# Tuning a minibinder against a PRC-barrel protein

The starting design is a 90-residue minibinder that sets a helix and a β-sheet against a PRC-barrel domain-containing protein from the Parcubacteria group.

Starting design: GEEFTFKLKNATKDDVDDLLEENGVYNTPKEEIKPTFVDRPDYTRVRRTFKNLDDGKYYLVDVIQDKKNGGKDFEIKIYIADTLEELKNQ

Target: MVINLRKLFCLPVYTESGKKLGKVFDLELDVDSHTVVRYLVRSNFLSVKYLLVQSNSIKAIKEDKIIVEDSVEKISSVETSPGMVLEE

Computed backbone of the complex, before any changes:
Amino acid sequence: MVINLRKLFCLPVYTESGKKLGKVFDLELDVDSHTVVRYLVRSNFLSVKYLLVQSNSIKAIKEDKIIVEDSVEKISSVETSPGMVLEE
Amino acid sequence: GEEFTFKLKNATKDDVDDLLEENGVYNTPKEEIKPTFVDRPDYTRVRRTFKNLDDGKYYLVDVIQDKKNGGKDFEIKIYIADTLEELKNQ
């Protein structure tokens, strides 16, 4: 199956155990190998933080969802976008 | 510039995401510019600004979550402008 990027970004991401993690909002590619190395996953639009999901943690990409290993929840990036302003 | 306003009652954050996706501002190729986040006892507000690479325009997506009704009420504004400067007053 081949999927275009716009459809990929519409897919909910679940762990193998069924926990919804959010949606993919960005990718990172290795420019030398032309391969996707990480998927950036955000729980929802209001989430300040996101998960870096390694490509080797993807179990399946289906027409209606993405399934990842349960272990991805142990790996989190505490990254706000560069220059994120947290206002009081 | 154009402005669109949506009010969701008795909704979830998933409903907000679905609305943004339906309006083409979630899954579009984009160059994101600094988002802002405000968390107060009575509301949370997230503003995300990006350049939409499909049309070359600048978008500001502004979501307010009102906390009074268990966090189930949202106001969503989408601003579209030809320049980033036009959005700085929103």

The binder's first helix and sheet surround Phe45 and Leu46 on a target loop, while its second strand pairs with the backbone of target Val85. Salt bridges reach target Arg6, Lys20 and Lys23. Every structure and outcome here is computed, not measured.

Each mutant is built on, and compared with, the best binder so far, called the reference.

## Mutant 1

Binder Glu21 forms a salt bridge with target Lys23, Pro29 touches target Arg6, and Pro35 meets target Ser81 and Met84. Would changing glutamate 21 to aspartate, proline 29 to aspartate and proline 35 to phenylalanine outcompete the reference?

Result: No, it is predicted to lose heavily. No reliable pose emerges, so the cause is unclear.

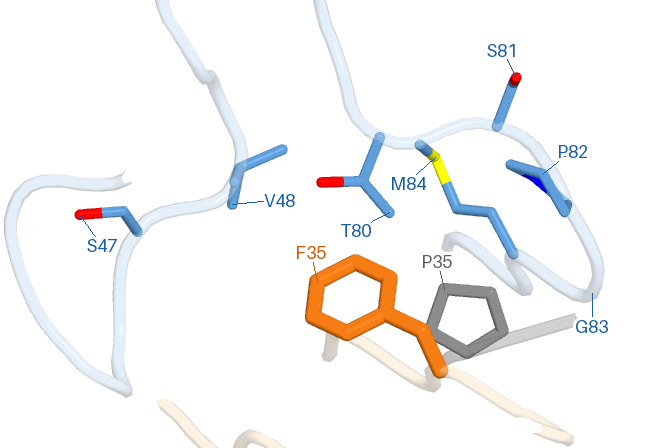
Proline 35 to phenylalanine near target Ser81 and Met84, with the old side chain gray, the new orange and target residues blue. These views use one predicted model apiece and draw its polar contacts as dashes; only those that persist from model to model count as bonds in the text.

## Mutant 2

Binder Asp14 pairs with target Lys20, Glu32 has no lasting contact, and Val63, on strand four, touches target Phe45 and Leu46. Would ordering aspartate 14 to serine, glutamate 32 to alanine and valine 63 to tyrosine bring regret?

Result: Probably; predicted binding gets far worse. The binder's placement is uncertain, but a lost charge pair or crowding by tyrosine could contribute.

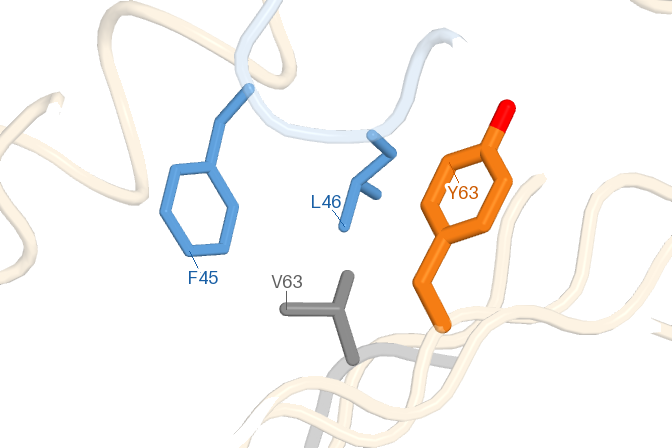
Valine 63 to tyrosine beside target Phe45 and Leu46.

## Mutant 3

Binder Pro35 rests against target Met84, and Val63 against the target's hydrophobic loop. Is predicted binding lower or higher after proline 35 to phenylalanine and valine 63 to leucine?

Result: Lower, with no dependable pose. Both replacements are larger hydrophobes, so space may be limited at either site.

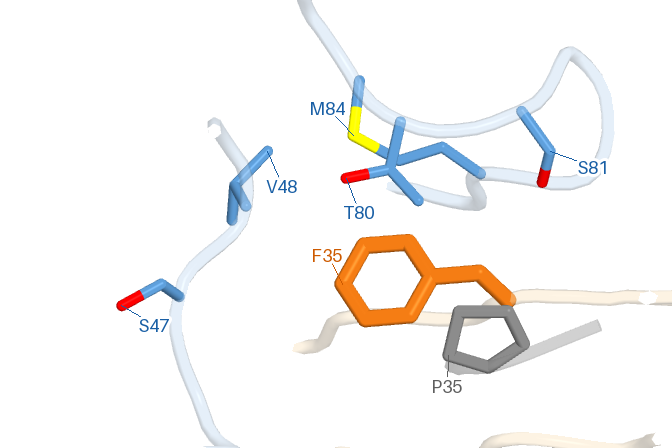
Proline 35 to phenylalanine near target Val48, Ser81 and Met84.

## Mutant 4

In a binder loop, Asn27 touches target Phe9 and Thr28 grazes target Arg6. Binder Arg48, on strand three, hydrogen-bonds to the target backbone at Phe45 and Ser47. Might asparagine 27 to glutamate, threonine 28 to glutamate and arginine 48 to tryptophan weaken binding?

Result: Yes, poorer binding is expected. The complex is poorly defined, perhaps because tryptophan cannot reproduce arginine's hydrogen bonds.

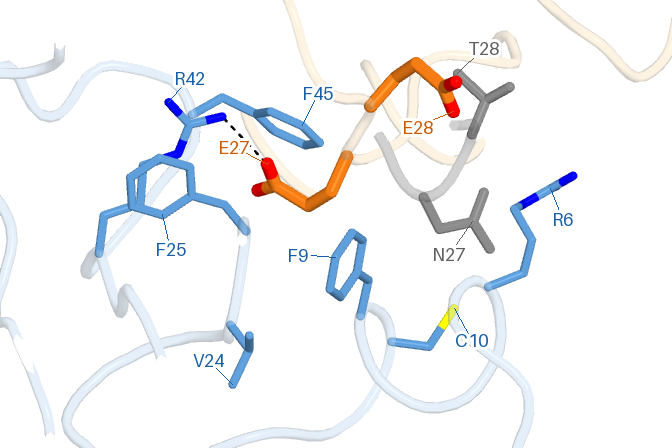
Asparagine 27 to glutamate and threonine 28 to glutamate near target Arg6 and Phe9.

## Mutant 5

Binder Tyr26 leans on target Lys23, while binder Arg40 and Arg48 bond to the backbone of target Glu87 and the Phe45 loop, respectively. Do tyrosine 26 to asparagine, arginine 40 to isoleucine and arginine 48 to isoleucine make a worse binder?

Result: Yes, far worse by prediction, without a trustworthy pose. Isoleucine side chains cannot donate hydrogen bonds, which may contribute.

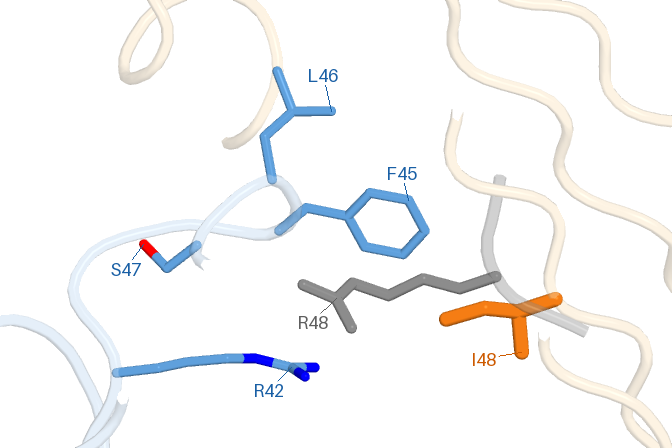
Arginine 48 to isoleucine beside target Arg42, Phe45 and Ser47.

## Mutant 6

On the binder's helix, Asp17 bonds to the backbone of target Phe45 and Glu21 pairs with target Lys23; binder Pro35 meets target Met84. Do aspartate 17 to asparagine, glutamate 21 to isoleucine and proline 35 to glutamine favor or disfavor binding?

Result: They strongly disfavor modelled binding, and no clear pose forms. Removing two acids may suit this lysine-bearing surface poorly.

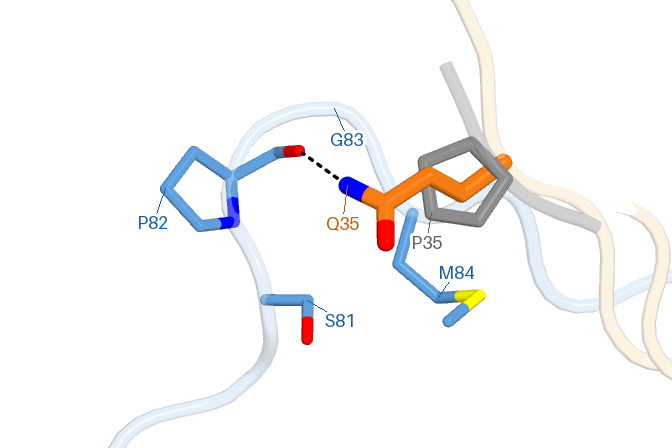
Proline 35 to glutamine near target Ser81 and Met84.

## Mutant 7

Binder Lys13, on the helix, touches target Asn44. On strand two, Pro35 meets target Met84 and Thr36 brushes target Glu87. Would lysine 13 to tyrosine, proline 35 to isoleucine and threonine 36 to arginine outcompete the reference?

Result: Yes, the prediction is that they would, and this mutant becomes the reference. Tyr13 also reaches target Leu46, Ile35 adds a backbone hydrogen bond to target Gly83, and binder Arg36 and Arg47 form salt bridges with target Glu87. Unlike proline, isoleucine has a backbone NH and favors strands, which may help pairing, though the credit cannot be divided.

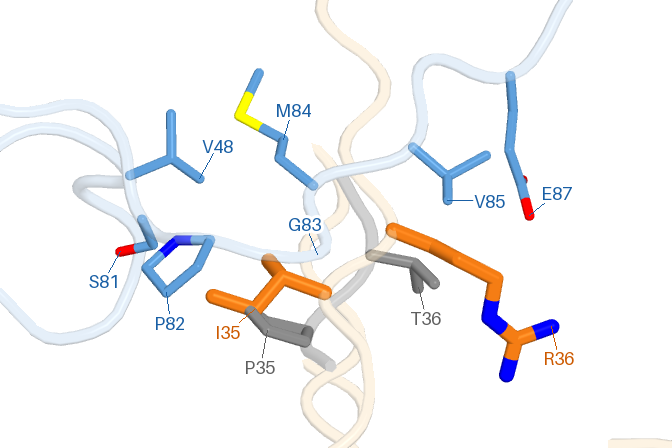
Proline 35 to isoleucine and threonine 36 to arginine along target Gly83, Met84, Val85 and Glu87.

## Mutant 8

Binder Phe37, on strand two, lies against target Val48 and Met84; binder Thr28 and Glu75 have no persistent contacts. Would ordering threonine 28 to proline, phenylalanine 37 to arginine and glutamate 75 to leucine bring regret?

Result: No, predicted binding improves, and all three enter the reference. Arg37 keeps target Val48 and bonds to the backbone of target Leu46. Binder Asn27 trades target Phe9 for a hydrogen bond to target Phe25's backbone. Proline may stiffen that binder loop, but no mutation is isolated.

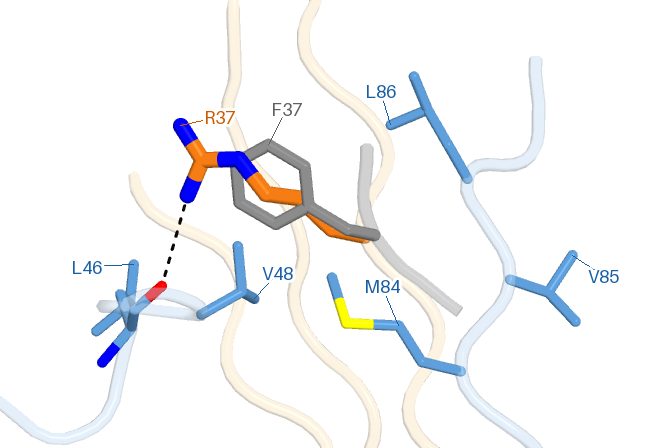
Phenylalanine 37 to arginine near target Leu46, Val48 and Met84.

## Mutant 9

Binder Tyr13 and Val63 both touch the target's Phe45 loop, while Arg40 now lacks a stable partner. Is predicted binding lower or higher after tyrosine 13 to isoleucine, arginine 40 to asparagine and valine 63 to threonine?

Result: Lower. Ile13 keeps tyrosine's contacts, but Thr63 loses target Phe45, suggesting that a hydroxyl suits this greasy spot poorly. Binder Asp18 also loses its salt bridge to target Lys23, and Arg37 its bond to target Leu46.

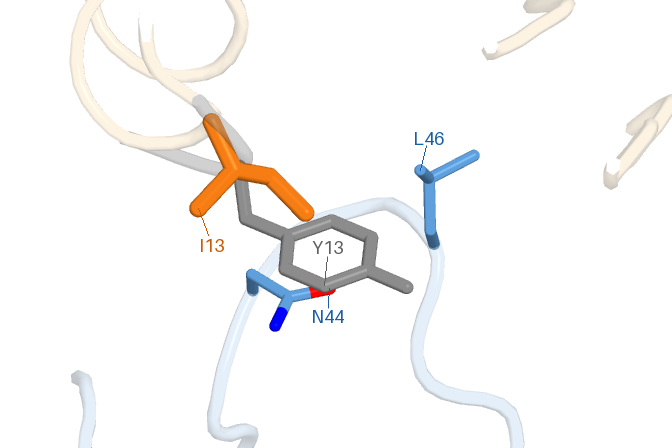
Tyrosine 13 to isoleucine beside target Asn44 and Leu46.

## Mutant 10

Binder Arg37 contacts target Leu46 and Val48, while its neighbor Val38 has no regular partner. Do arginine 37 to phenylalanine and valine 38 to histidine favor or disfavor binding?

Result: They favor modelled binding, giving a new reference. The restored Phe37 nestles among target Val48, Met84 and Leu86 and regains backbone pairing with target Val85. His38 lies against target Glu87 and Glu88, bonding to the latter's backbone. This longer pairing surface plausibly outweighs the loss of binder Asp18's salt bridge.

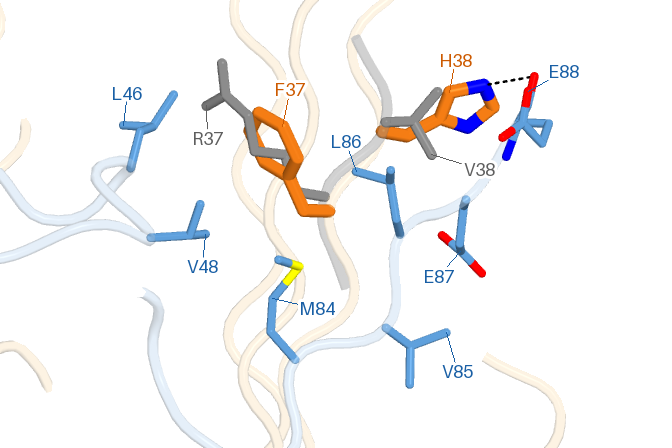
Arginine 37 to phenylalanine and valine 38 to histidine near target Val48, Leu86, Glu87 and Glu88.

## Mutant 11

Binder Pro29 sits against target Arg6, and Arg40 only grazes target Glu88. Might proline 29 to alanine and arginine 40 to alanine weaken binding?

Result: Yes, weaker binding is expected. Neither alanine holds a contact, and binder Arg36 slips off target Glu87. Reduced packing, or less positive charge near the target's acidic tail, could explain it.

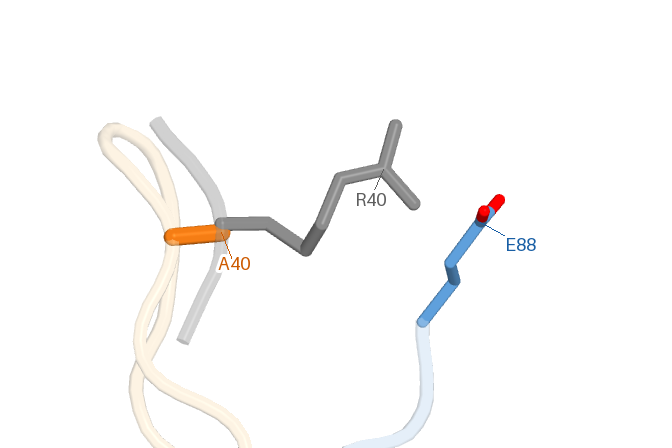
Arginine 40 to alanine near target Glu88.

## Mutant 12

Binder Tyr13 covers target Asn44 and Leu46, and Arg48 bonds to the target backbone at Phe45 and Ser47. Do tyrosine 13 to alanine and arginine 48 to serine make a worse binder?

Result: Yes, much worse by prediction. Ala13 retains only target Asn44, and Ser48 scarcely reaches target Phe45. Serine is probably too short to anchor the loop, and a new contact from binder Gln65 to target Leu46 does not compensate.

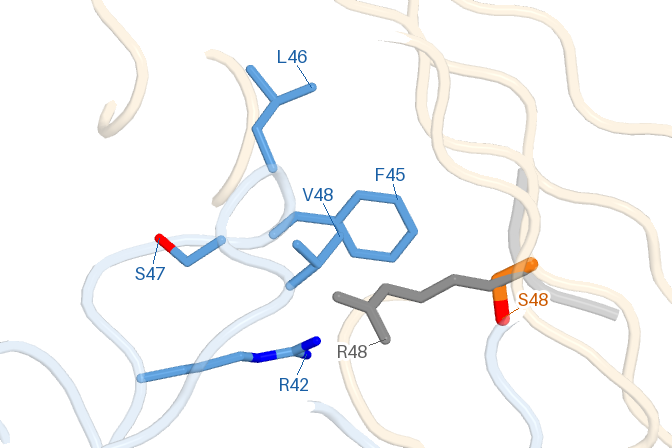
Arginine 48 to serine beside target Arg42, Phe45 and Ser47.

## Mutant 13

Binder Ile35, Arg36 and Val46 touch target Met84, Glu87 and Leu46, respectively. Would isoleucine 35 to lysine, arginine 36 to threonine and valine 46 to threonine outcompete the reference?

Result: No, the mutant is predicted to lose. Lys35 gains a bond to target Pro82's backbone, but Thr36 meets target Val85 instead of Glu87, and Thr46 brings a hydroxyl near target Leu46. Either threonine might cost more than the new bond returns.

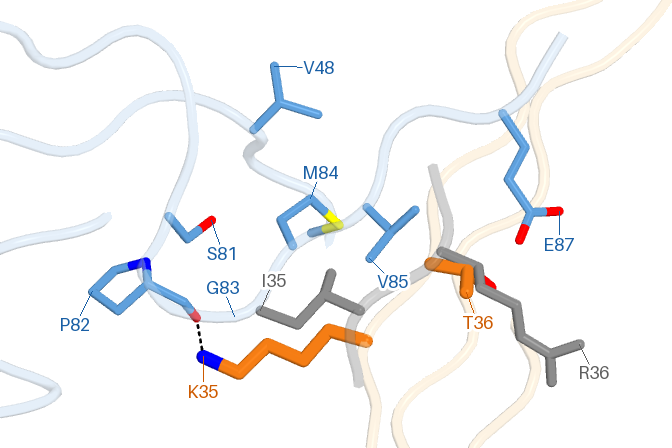
Isoleucine 35 to lysine and arginine 36 to threonine near target Pro82, Met84, Val85 and Glu87.

## Mutant 14

Binder Asp14 pairs with target Lys20, Leu20 presses on target Phe45, and His38 holds the target's tail. Would ordering aspartate 14 to tyrosine, leucine 20 to arginine and histidine 38 to phenylalanine bring regret?

Result: Probably; computed binding falls steeply, leaving no credible pose. Lost polar bonds and a charge beside target Phe45 are both possible causes.

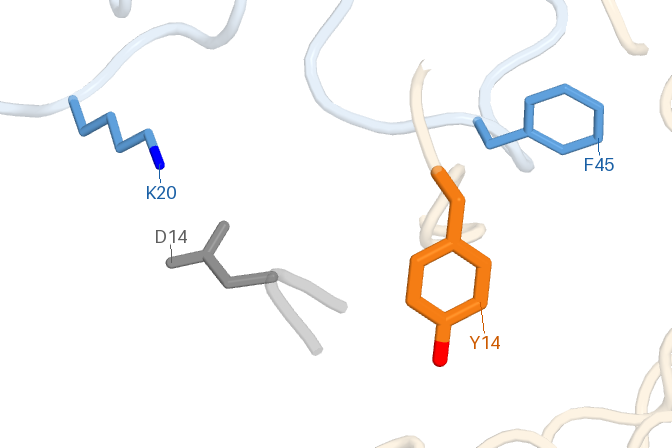
Aspartate 14 to tyrosine, overlaid on the reference pose, near target Lys20 and Phe45.

## Mutant 15

Binder Tyr13 and Val63 contact the target's Phe45 loop, while Glu21 now only skims target Cys10 and Lys23. Is predicted binding lower or higher after tyrosine 13 to histidine, glutamate 21 to leucine and valine 63 to tyrosine?

Result: Far lower. All three positions keep their partners, so their contacts do not explain it. Contacts along the target's tail rearrange, and binder His38 loses its bond to target Glu88. Tyrosine's bulk or the missing acid may be responsible.

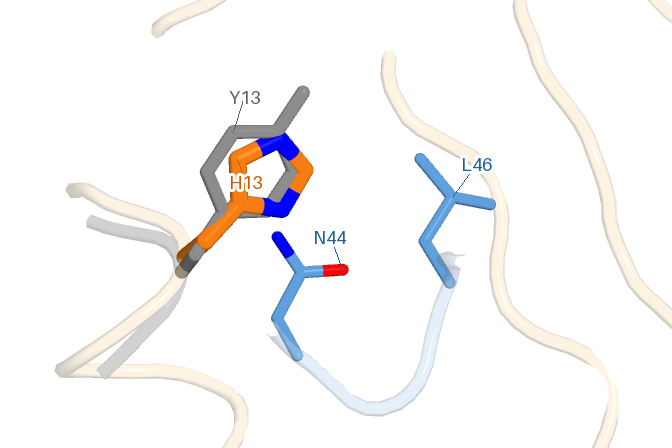
Tyrosine 13 to histidine beside target Asn44 and Leu46.

## Mutant 16

Binder Tyr26, in a loop, contacts target Lys23, Arg42 and Phe45; binder Ile35 and Arg36 meet target Met84 and Glu87. Might tyrosine 26 to arginine, isoleucine 35 to lysine and arginine 36 to threonine weaken binding?

Result: Yes, far poorer binding is expected. Arg26 bonds to target Phe9's backbone but brings positive charge near target Lys23. Lys35 lacks backbone pairing with target Val85, and binder His38 releases target Glu88. Mutant 13 shares the last two mutations and suffers less, which points toward Arg26 without isolating it.

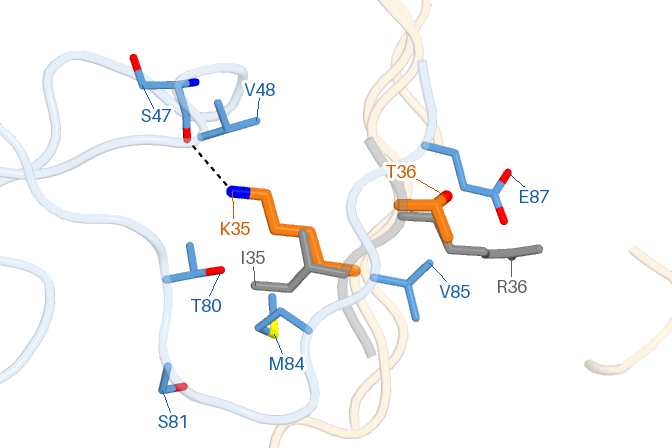
Isoleucine 35 to lysine and arginine 36 to threonine near target Met84, Val85 and Glu87.

## Mutant 17

Binder Tyr13 touches target Asn44 and Leu46, Pro29 meets target Arg6, and Phe37 sits among target Val48, Met84 and Leu86. Do tyrosine 13 to glutamate, proline 29 to leucine and phenylalanine 37 to leucine make a worse binder?

Result: No, it is predicted to be about equivalent, and the reference stays. Leu29 keeps target Arg6, and Leu37 keeps the strand pairing and target Val48 and Leu86. Glu13 loses target Leu46, but binder Gln65 picks it up, and binder Arg36 regains its salt bridge. These positions appear tolerant, although opposing effects could cancel.

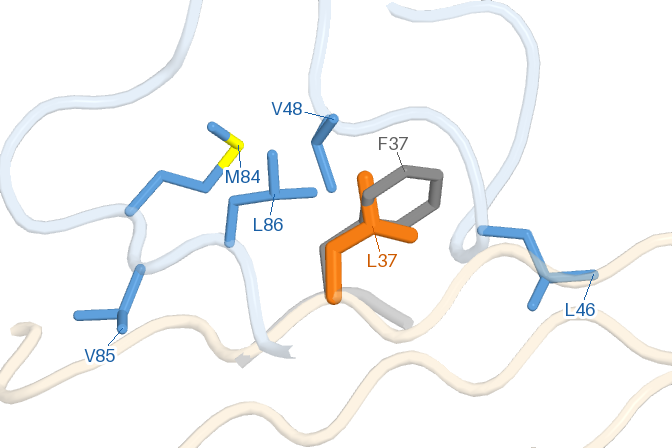
Phenylalanine 37 to leucine among target Val48, Met84 and Leu86.

## Mutant 18

Binder Ile35 lies on target Met84, and His38 engages target Glu87 and Glu88. Do isoleucine 35 to asparagine and histidine 38 to isoleucine favor or disfavor binding?

Result: They disfavor modelled binding, despite new backbone bonds to target Gly83 and Glu87. Ile38 loses target Glu88, and asparagine favors strands less than isoleucine does; either could matter.

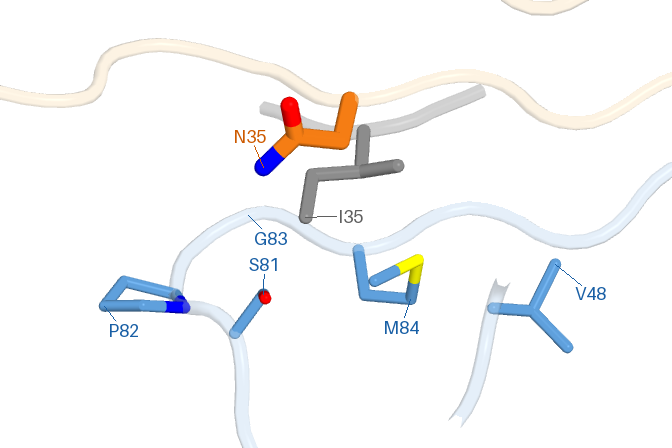
Isoleucine 35 to asparagine near target Gly83 and Met84.

## What the target wants

Mutant 10 is the best design, with a confident modelled interface and far better predicted binding than the start. It carries Tyr13, Pro28, Ile35, Arg36, His38 and Leu75, with the original Phe37 restored.

Final design: GEEFTFKLKNATYDDVDDLLEENGVYNPPKEEIKIRFHDRPDYTRVRRTFKNLDDGKYYLVDVIQDKKNGGKDFLIKIYIADTLEELKNQ

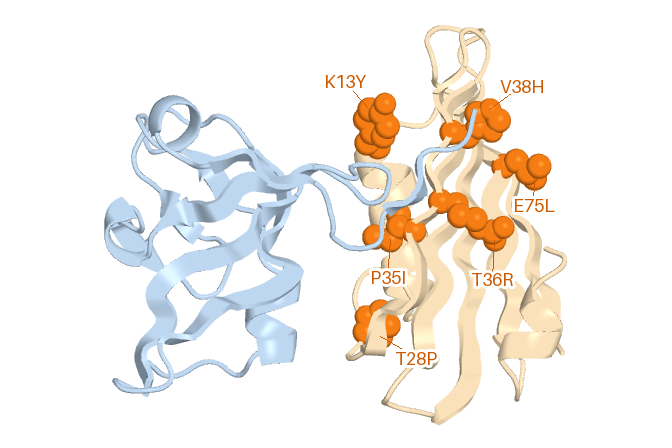
The final complex, with the target pale blue, the binder pale orange and side chains that differ from the start as orange spheres.

Because mutations come in groups, preferences at single positions are inferences. Around target Phe45 and Leu46, the predictions favor a hydrophobic cradle of binder Leu20, Val46, Val61 and Val63, edged by Tyr26, with binder Asp17 and Arg48 bonding to the loop's backbone. Every mutant that replaces Arg48, or makes position 63 larger or polar, fares worse.

Along target Met84 to Glu88, they favor a paired binder strand: isoleucine at 35, arginine at 36, a hydrophobe such as phenylalanine or leucine at 37, and hydrogen-bonding histidine at 38. Binder positions 13 and 37 seem to allow some variety, with arginine also accommodated at 37.

The predictions also favor matching charges: binder Asp14, Glu21 and Asp54 near target Lys20, Lys23 and Arg6, and binder arginines near the acidic tail. They argue against positive charge at binder positions 20 and 26, aromatic or polar residues at 35, and stripping acids from the helix.